# Fitting a minibinder to the edge of a beta-barrel

An exposed strand edge offers backbone hydrogen bonds, but a partner must also accommodate the side chains and loops around it. The site considered here combines aromatic and aliphatic strand residues with polar loops and a proline. It belongs to the retrovirus-related Pol polyprotein from transposon TNT 1-94-like beta-barrel domain-containing protein of Cajanus cajan.

The target sequence, possibly one domain of that protein: MYESSQNTTYDDQWYLDSGATNHLTPDLSNLGSKSDYTGQEKITIGNGQVIGINHTGTSYFLTPMSSKIFTLKDLLHVPQATKNMLSVSKFCRDNKVYIEFHTHHCLVKSQDSKETLL

The starting minibinder, 71 residues long: LPVTIESVEVSEDGRTVTVRVRGPTVPAVLRKAQDIVLELKKRRRIARIVAVIRPAKPGVVMELRVIFVPQ

The two are predicted to dock like this:
Amino acid sequence: MYESSQNTTYDDQWYLDSGATNHLTPDLSNLGSKSDYTGQEKITIGNGQVIGINHTGTSYFLTPMSSKIFTLKDLLHVPQATKNMLSVSKFCRDNKVYIEFHTHHCLVKSQDSKETLL
Amino acid sequence: LPVTIESVEVSEDGRTVTVRVRGPTVPAVLRKAQDIVLELKKRRRIARIVAVIRPAKPGVVMELRVIFVPQ
């Protein structure tokens, strides 16, 4: 059994992170209109490891329950990440939504209309 | 430039359907994505839908990934 195999295998689900400033993915196929990352920023993950950013790009989330489409702007390609992470603050700002957290579920609502979108 | 479906691929475990769509603009392919999602949800419960859109010449190409809830 190889402990290092976790670095080459990732969980393809998307996780909300209320403390994150950026969205990230290890999977380049999640980036649409991609460009090379030319900034100086590094990503510090939960174990304190600092990992690099290779590309940035855009992805979209659709929902089966509404006609709304959510945009993941400036999604960071971080090959050594093990999970796809969504920044709650960036997601809400870029899509003009807010998230209500309840004991056993959450709702995504429009800032403008207060309509439940997800 | 019409909106066309170029390919449909199903993952080995049957849980992911990937639809490649060509069209003139991002809004056009996203509208098609919504139609595709409406059809697929009639067949199985959907857990997640992600679209990735790249420039093409002409227009754009979208890779739409629909992940179903395990049976």
């Amino acid at each position: 059994m190889y402990e290092s195999s976790q670095n080459t295998t990732y969980d393809d689900q998307w996780y909300l992170d209320s403390g994150a400033t950026n969205h990230l993915t290890p999977d380049l196929s999640n980036l649409g209109s991609k460009s090379d990352y030319t900034g100086q920023e590094k990503i510090t993950i939960g174990n304190g490891q600092v990992i690099g950013i290779n590309h940035t790009g855009t992805s979209y989330f659709l929902t089966p329950m509404s006609s709304k489409i959510f945009t993941l702007k400036d999604l960071l390609h971080v090959p050594q990440a093990t999970k796809n992470m969504l920044s709650v603050s960036k997601f809400c700002r870029d899509n003009k939504v807010y998230i209500e957290f309840h004991t056993h579920h959450c709702l995504v609502k429009s800032q403008d209309s207060k309509e439940t979108l997800l | 430039l019409p909106v066309t479906i170029e390919s449909v691929e199903v993952s080995e475990d049957g849980r992911t359907v990937t639809v490649r769509v060509r069209g003139p603009t991002v809004p056009a392919v996203l509208r098609k994505a919504q139609d595709i999602v409406l059809e697929l949800k009639k067949r199985r419960r959907i857990a997640r839908i992600v679209a990735v859109i790249r420039p093409a010449k002409p227009g754009v190409v979208m890779e739409l990934r629909v992940i179903f809830v395990p049976q």

All structures and effects on binding below come from computation, with nothing measured at the bench. In the starting model, binder strand 3 pairs with the target strand carrying Y60 and L62, while binder helix 1 lies against target Y60, P64 and I69. Each mutant is compared with the parent sequence, meaning the best design up to that point.

## I53M

Binder I53, on strand 3, pairs its backbone with target S33 and rests against target Y60. What does methionine do in its place?

The mutant ranks lower and is set aside. It has no reliably modelled complex, so contacts cannot explain the decline.

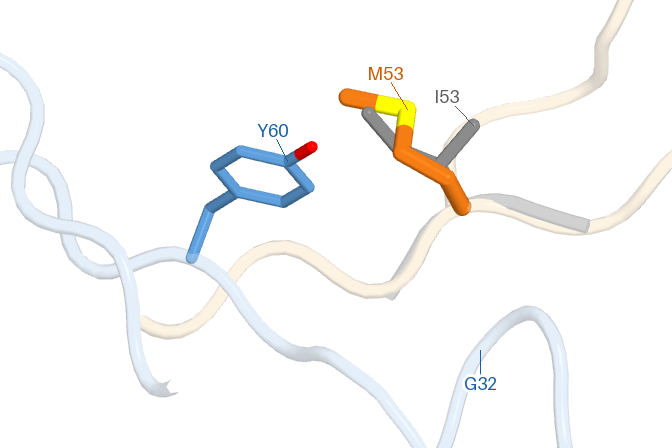
I53M near target G32 and Y60, with the old side chain in gray, the new one in orange and target residues in blue. In every panel, a dashed line is a polar contact in that particular model; the text follows the consensus of the predictions, so the two can differ.

## I49F and A51I

On binder strand 3, I49 pairs with target L62 and touches L62, T63 and P64, while A51 makes backbone hydrogen bonds to target S59 and Y60. How does enlarging both affect the design?

The pair is predicted to be damaging, and the parent sequence stays. No dependable pose emerges. Crowding between the strands is plausible, though neither mutation can be blamed separately.

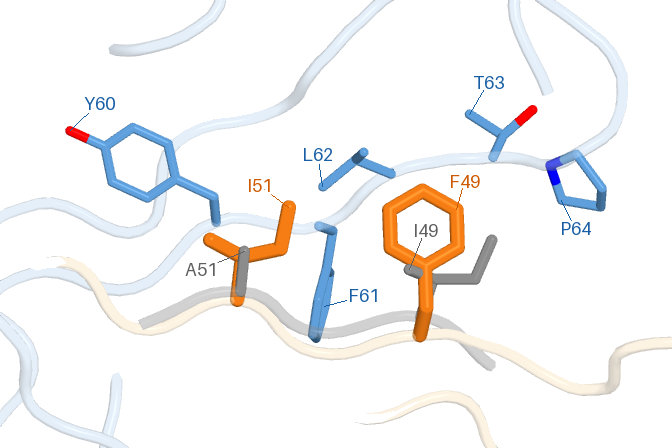
I49F and A51I laid onto the earlier design's pose, beside target Y60, F61, L62, T63 and P64.

## I49A and V50T

Binder I49 reaches target L62, T63 and P64, and its neighbour V50 leans on target F61. What follows if the first shrinks and the second gains a hydroxyl?

This mutant ranks higher and becomes the parent sequence. A49 keeps the pairing and packing with target L62, and T50 still meets F61. Binder I53 gains a backbone hydrogen bond to target S33, while A51 loses its bond to target S59. The strand may settle more comfortably, but the credit cannot be divided between the mutations.

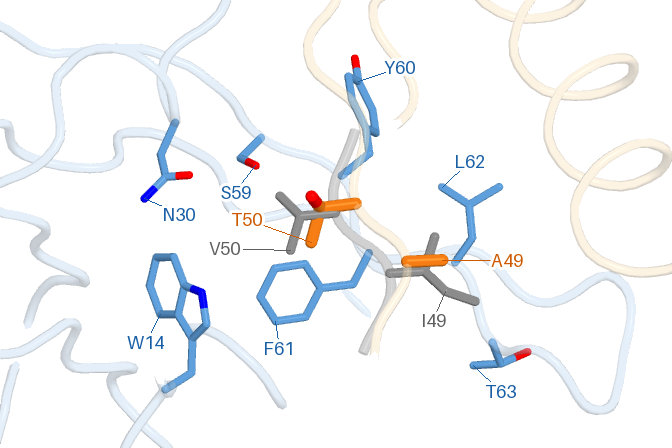
I49A and V50T among target W14, N30 and the stretch from S59 to T63.

## A49M

Binder A49 now pairs with target L62 and sets a methyl group against it. How does a long, flexible methionine compare?

It ranks far lower, so alanine stays. The binder can no longer be placed with confidence, which suggests limited room here, although isoleucine does fit in the starting model.

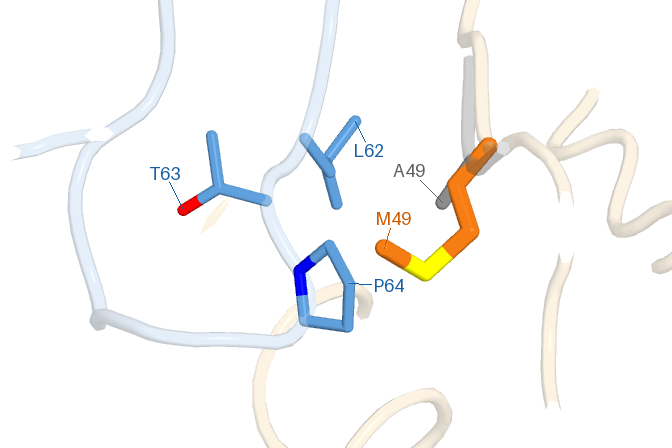
A49M beside target L62, T63 and P64.

## P55N

Binder P55, in the loop after strand 3, only grazes target S33. Does exchanging it for asparagine matter?

The mutation is predicted to be tolerated, ranking about level, and is not adopted. N55 finds no lasting contact, and binder R54 loses a hydrogen bond to the backbone of target L31. Position 55 appears peripheral.

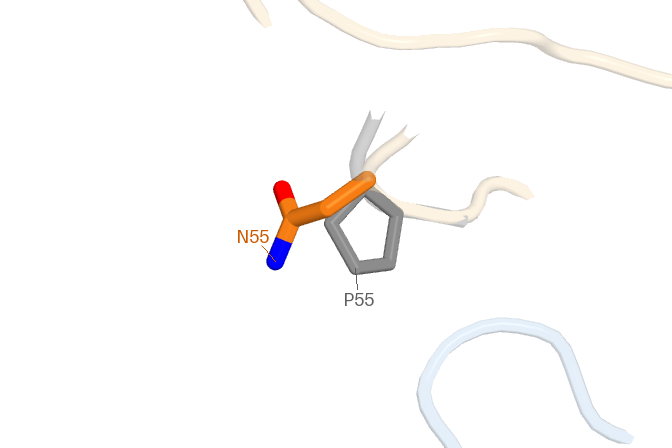
P55N, with the old binder laid onto the new pose and no target residue close enough to draw.

## A51T

Binder A51 sits within strand 3, backbone to backbone with target Y60. What is the effect of threonine?

The prediction is severely damaging, and alanine is retained. With no trustworthy pose, the reason is an inference: a branched side chain may obstruct the close approach that strand pairing requires.

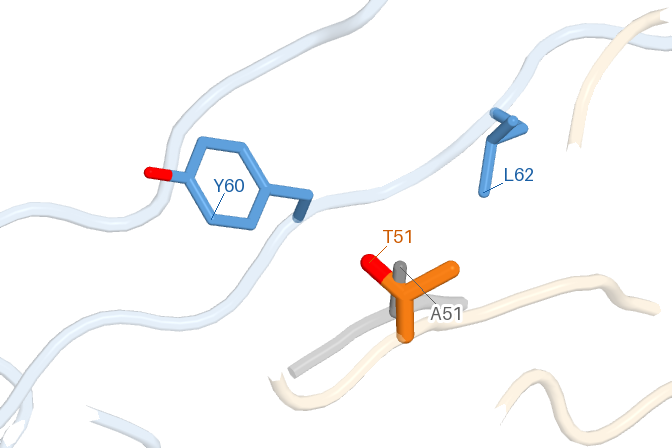
A51T next to target Y60 and L62.

## I53E

Binder I53 holds target S33 through backbone hydrogen bonds and lies against target Y60. What happens when it becomes a charged glutamate?

The mutant ranks far higher and takes over as the parent sequence. E53 hydrogen-bonds to target S33, giving up the backbone pairing and the Y60 contact. Binder Q34 leaves target I69 and bonds to the T63 backbone, while binder L38 and V52 gain contacts with target P64 and S59, respectively. A carboxylate may suit this polar end of the site better than either isoleucine or methionine.

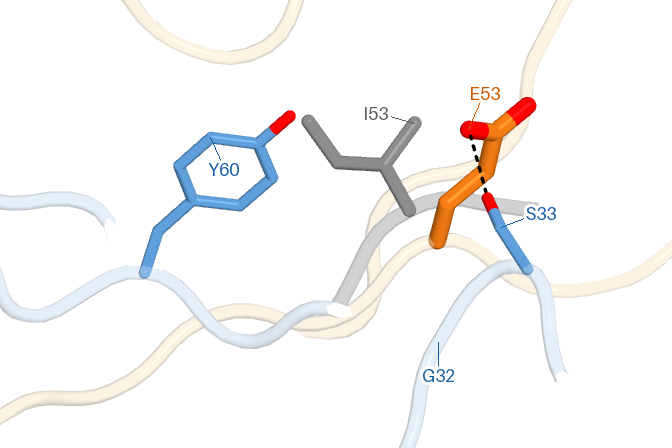
I53E with target G32, S33 and Y60.

## L30N

Binder L30, on helix 1, nestles against target Y60 and I69. How does asparagine, similar in shape but polar, fare there?

It ranks far lower and is discarded. The asparagine only brushes target Y60, L62 and I69, and a new contact between binder V26 and Y60 does not compensate. Lost hydrophobic packing is the likely cost.

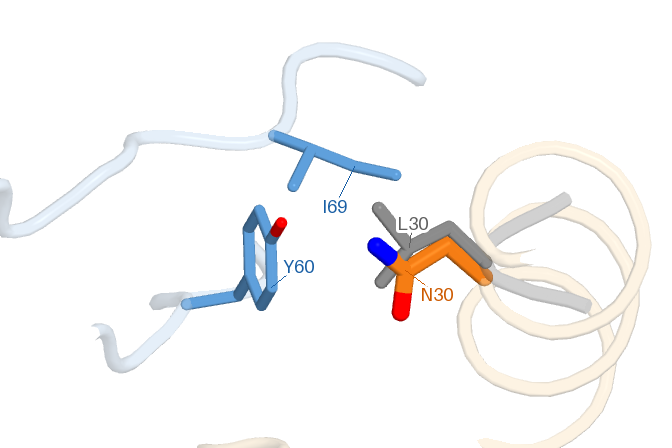
L30N facing target Y60 and I69.

## A51N

Binder A51 meets target Y60 through the backbone. What does asparagine, which branches farther out than threonine, do to the design?

This mutation is predicted to be highly damaging, leaving the parent sequence unchanged. No convincing complex is modelled. Both replacements are larger and more polar than alanine, so either crowding or burial of a polar group could be responsible.

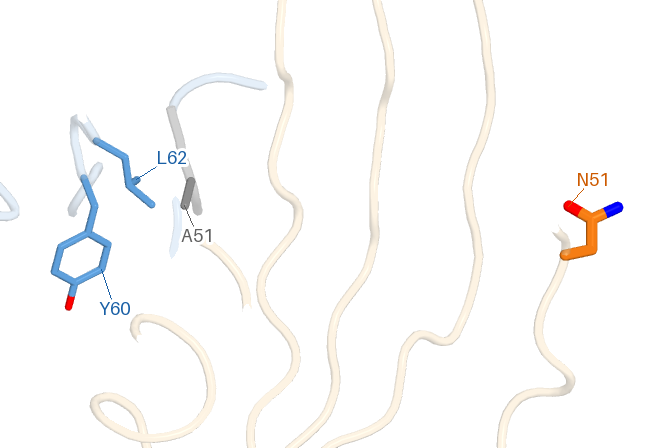
A51N laid onto the earlier design's pose, near target Y60 and L62.

## L30Y

Binder L30 contacts the ring of target Y60 and the side chain of I69. How does an aromatic tyrosine compare?

The mutant falls far lower in the ranking, and leucine stays. Its pose is uncertain. Taken with L30N, the result suggests that this patch needs a nonpolar side chain of moderate size.

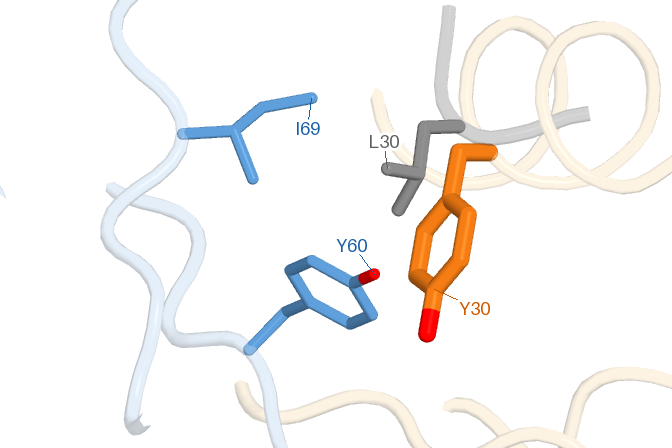
L30Y alongside target Y60 and I69.

## V52G

On strand 3, binder V52 touches target N30, L31 and S59. What comes of removing its side chain?

The mutant ranks lower and is dropped. G52 makes only glancing contact with target G32 and T58, although binder A51, E53 and R65 gain hydrogen bonds to target S59, S33 and S29, respectively. Lost packing and a more flexible strand probably outweigh those bonds.

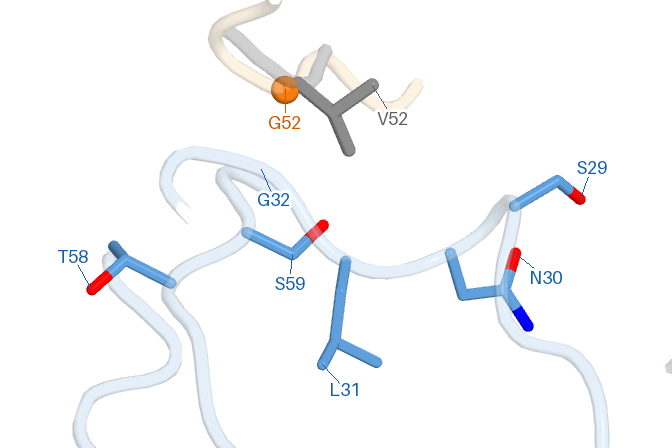
V52G amid target S29, N30, L31, G32, T58 and S59.

## K41G

On helix 1, binder K41 lies against target P64 and hydrogen-bonds to its backbone. What comes of glycine here?

The mutation is predicted to be advantageous and joins the parent sequence. G41 scarcely reaches P64, while binder V37 gains contact with target T63. Glycine usually destabilizes helices, and the contacts do not fully explain the gain; perhaps removing lysine lets the helix sit closer to the target loop.

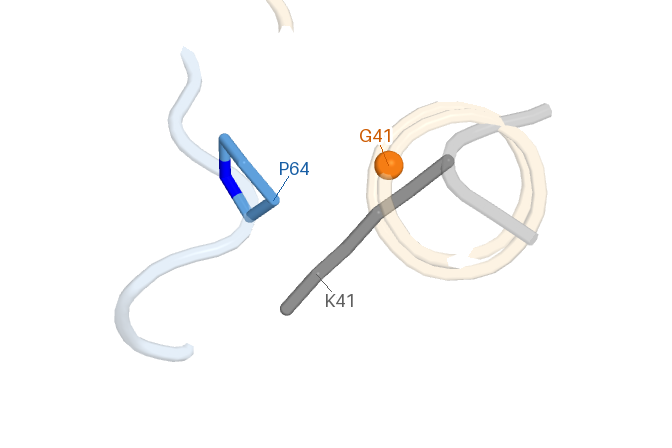
K41G beside target P64.

## I46N

Binder I46, in the loop before strand 3, also rests on target P64. How does the design respond to asparagine?

It ranks far lower, so isoleucine remains. N46 has no stable contact, and binder R48 loses its links to target D12 and W14. New contacts, including binder A47 against P64, do not make up the difference. Isoleucine may anchor the loop and so help position the strand.

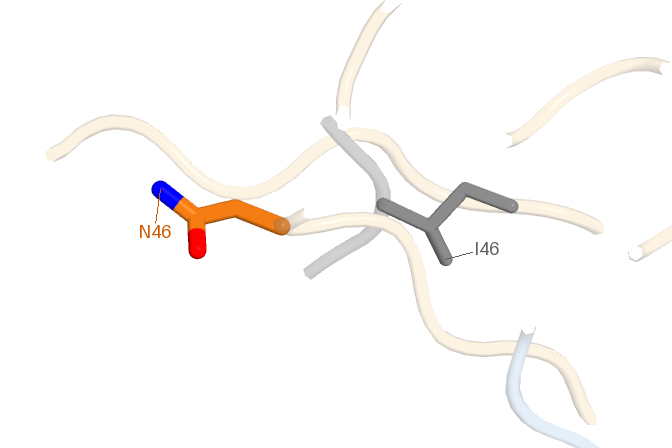
I46N, with the old binder laid onto the new pose and no target residue within drawing range.

## R48S and M62V

Binder R48, on strand 3, forms a salt bridge with target D12, bonds to its backbone and lies against W14 and F61. Binder M62, on strand 4, touches target Y60. What if both are shortened?

The double mutant ranks lower and is not kept. Neither new residue holds a consistent contact with the target. Either loss could account for the decline, since the mutations are tested together.

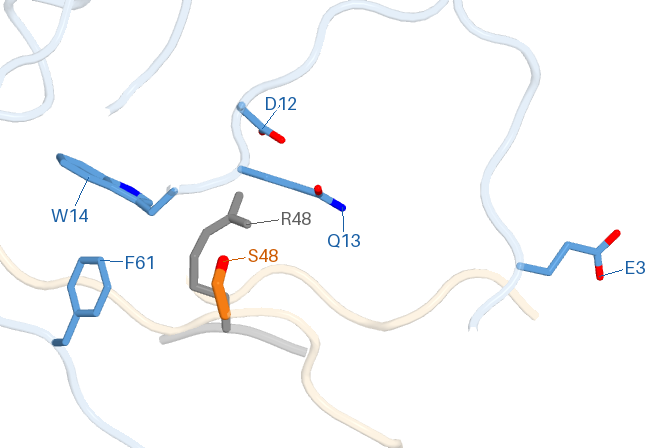
R48S with target E3, D12, Q13, W14 and F61.

## V37L and R48H

Binder V37, on helix 1, meets target L62, T63 and P64, while R48 engages target D12, W14 and F61. How do leucine and histidine perform in their places?

Together they are predicted to be damaging, and the parent sequence stands. L37 keeps the same partners, and H48 retains all but the salt bridge. Binder R15 and R65 form salt bridges with target D12 and D27, respectively; binder T50 shifts from target F61 to W14, and E53 loses its bond to target S33. The interface seems to rearrange unfavorably, with neither mutation isolated as the cause.

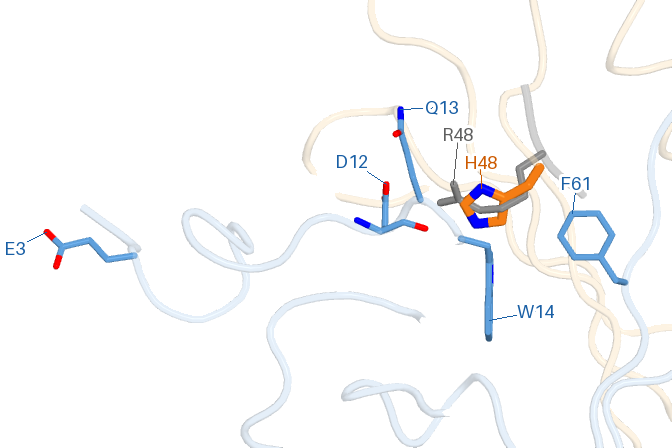
R48H near target E3, D12, Q13, W14 and F61.

## I46K

Binder I46 presents a branched hydrocarbon to target P64. What happens with lysine, a longer chain ending in a charge?

The mutant ranks far lower and is passed over. K46 makes no persistent contact, and binder R48 and T50 lose their packing with target W14 and F61, respectively, despite new polar contacts from binder R65. As with asparagine, the likely fault is losing a compact nonpolar partner for the proline.

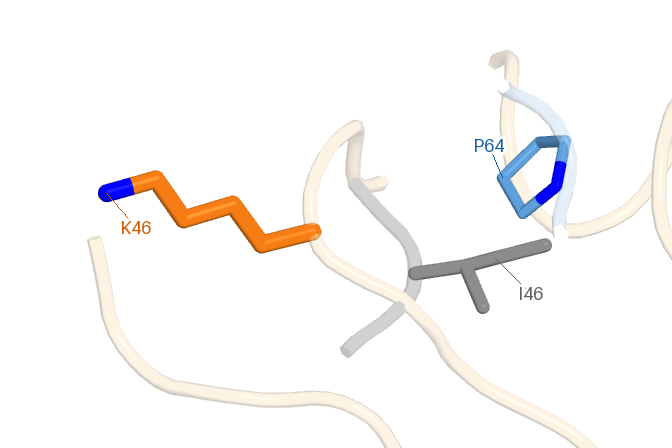
I46K near target P64.

## T50S

Binder T50, on strand 3, sits against target F61. Does removing its methyl group change the outcome?

Serine is predicted to be tolerated, with essentially no change in rank, and threonine stays. S50 still touches F61, and binder Q34 gains contact with target L62. The methyl group appears dispensable.

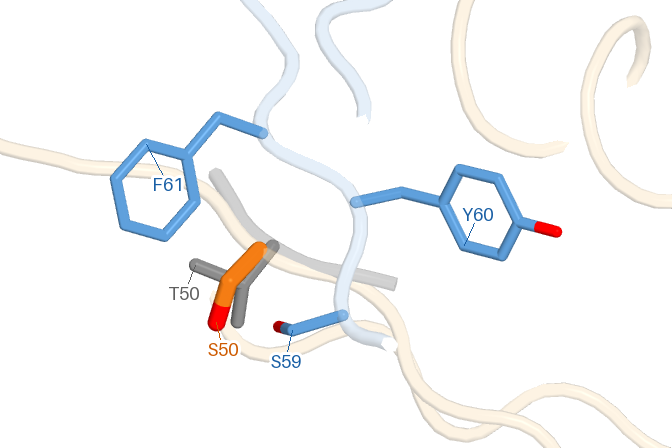
T50S beside target S59, Y60 and F61.

## A47K

Binder A47, at the beginning of strand 3, has no regular partner on the target. What does lysine do there?

The ranking is about the same, and the parent sequence is kept. K47 merely skims target Q13, probably too lightly to matter.

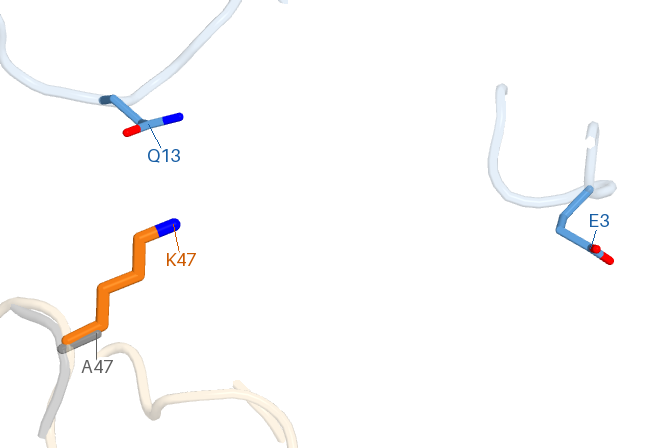
A47K with target E3 and Q13.

## The resulting design

The best design overall carries K41G, I49A, V50T and I53E. It ranks far higher than the start, and its interface is predicted with confidence.

Its sequence: LPVTIESVEVSEDGRTVTVRVRGPTVPAVLRKAQDIVLELGKRRRIARATAVERPAKPGVVMELRVIFVPQ

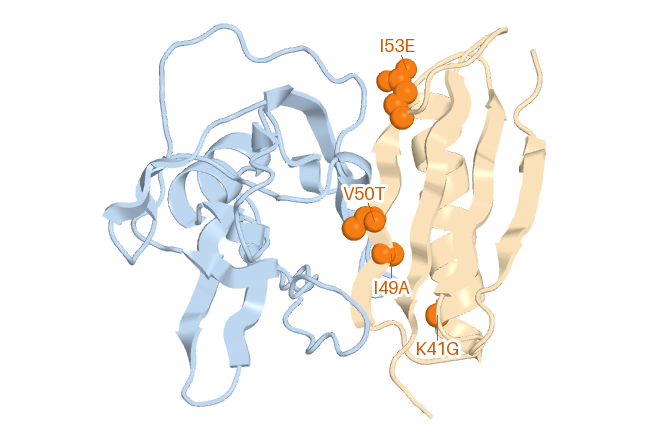
The whole final complex, with the target in pale blue, the binder in pale orange and side chains that differ from the start as orange spheres.

## What this target wants from a binder

The predictions favor a binder strand that pairs with target Y60 and L62 through small residues, with alanine at binder positions 49 and 51. Between them, threonine or serine serves against target F61. At one end of the strand, binder V52 supplies packing against target N30, L31 and S59, and glutamate at 53 is preferred near target S33. At the other, binder R48 links target D12, W14 and F61, although its replacements are tested only alongside other mutations.

Nonpolar contacts support that strand in the models: binder L30 against target Y60 and I69, binder V37 against target L62 through P64, and binder I46 against P64. Binder Q34 and R54 add hydrogen bonds to the target backbone. Glycine is favored over lysine at binder position 41, while positions 47 and 55 accept the substitutions tried.

The predictions argue against methionine at binder position 49 or 53, larger or polar residues at 51, glycine at 52, polar or charged residues at 46, and asparagine or tyrosine at 30. Several lower-ranked mutants gain hydrogen bonds or salt bridges, so new polar contacts appear to be a poor trade for the close fit of the strand and its hydrophobic supports.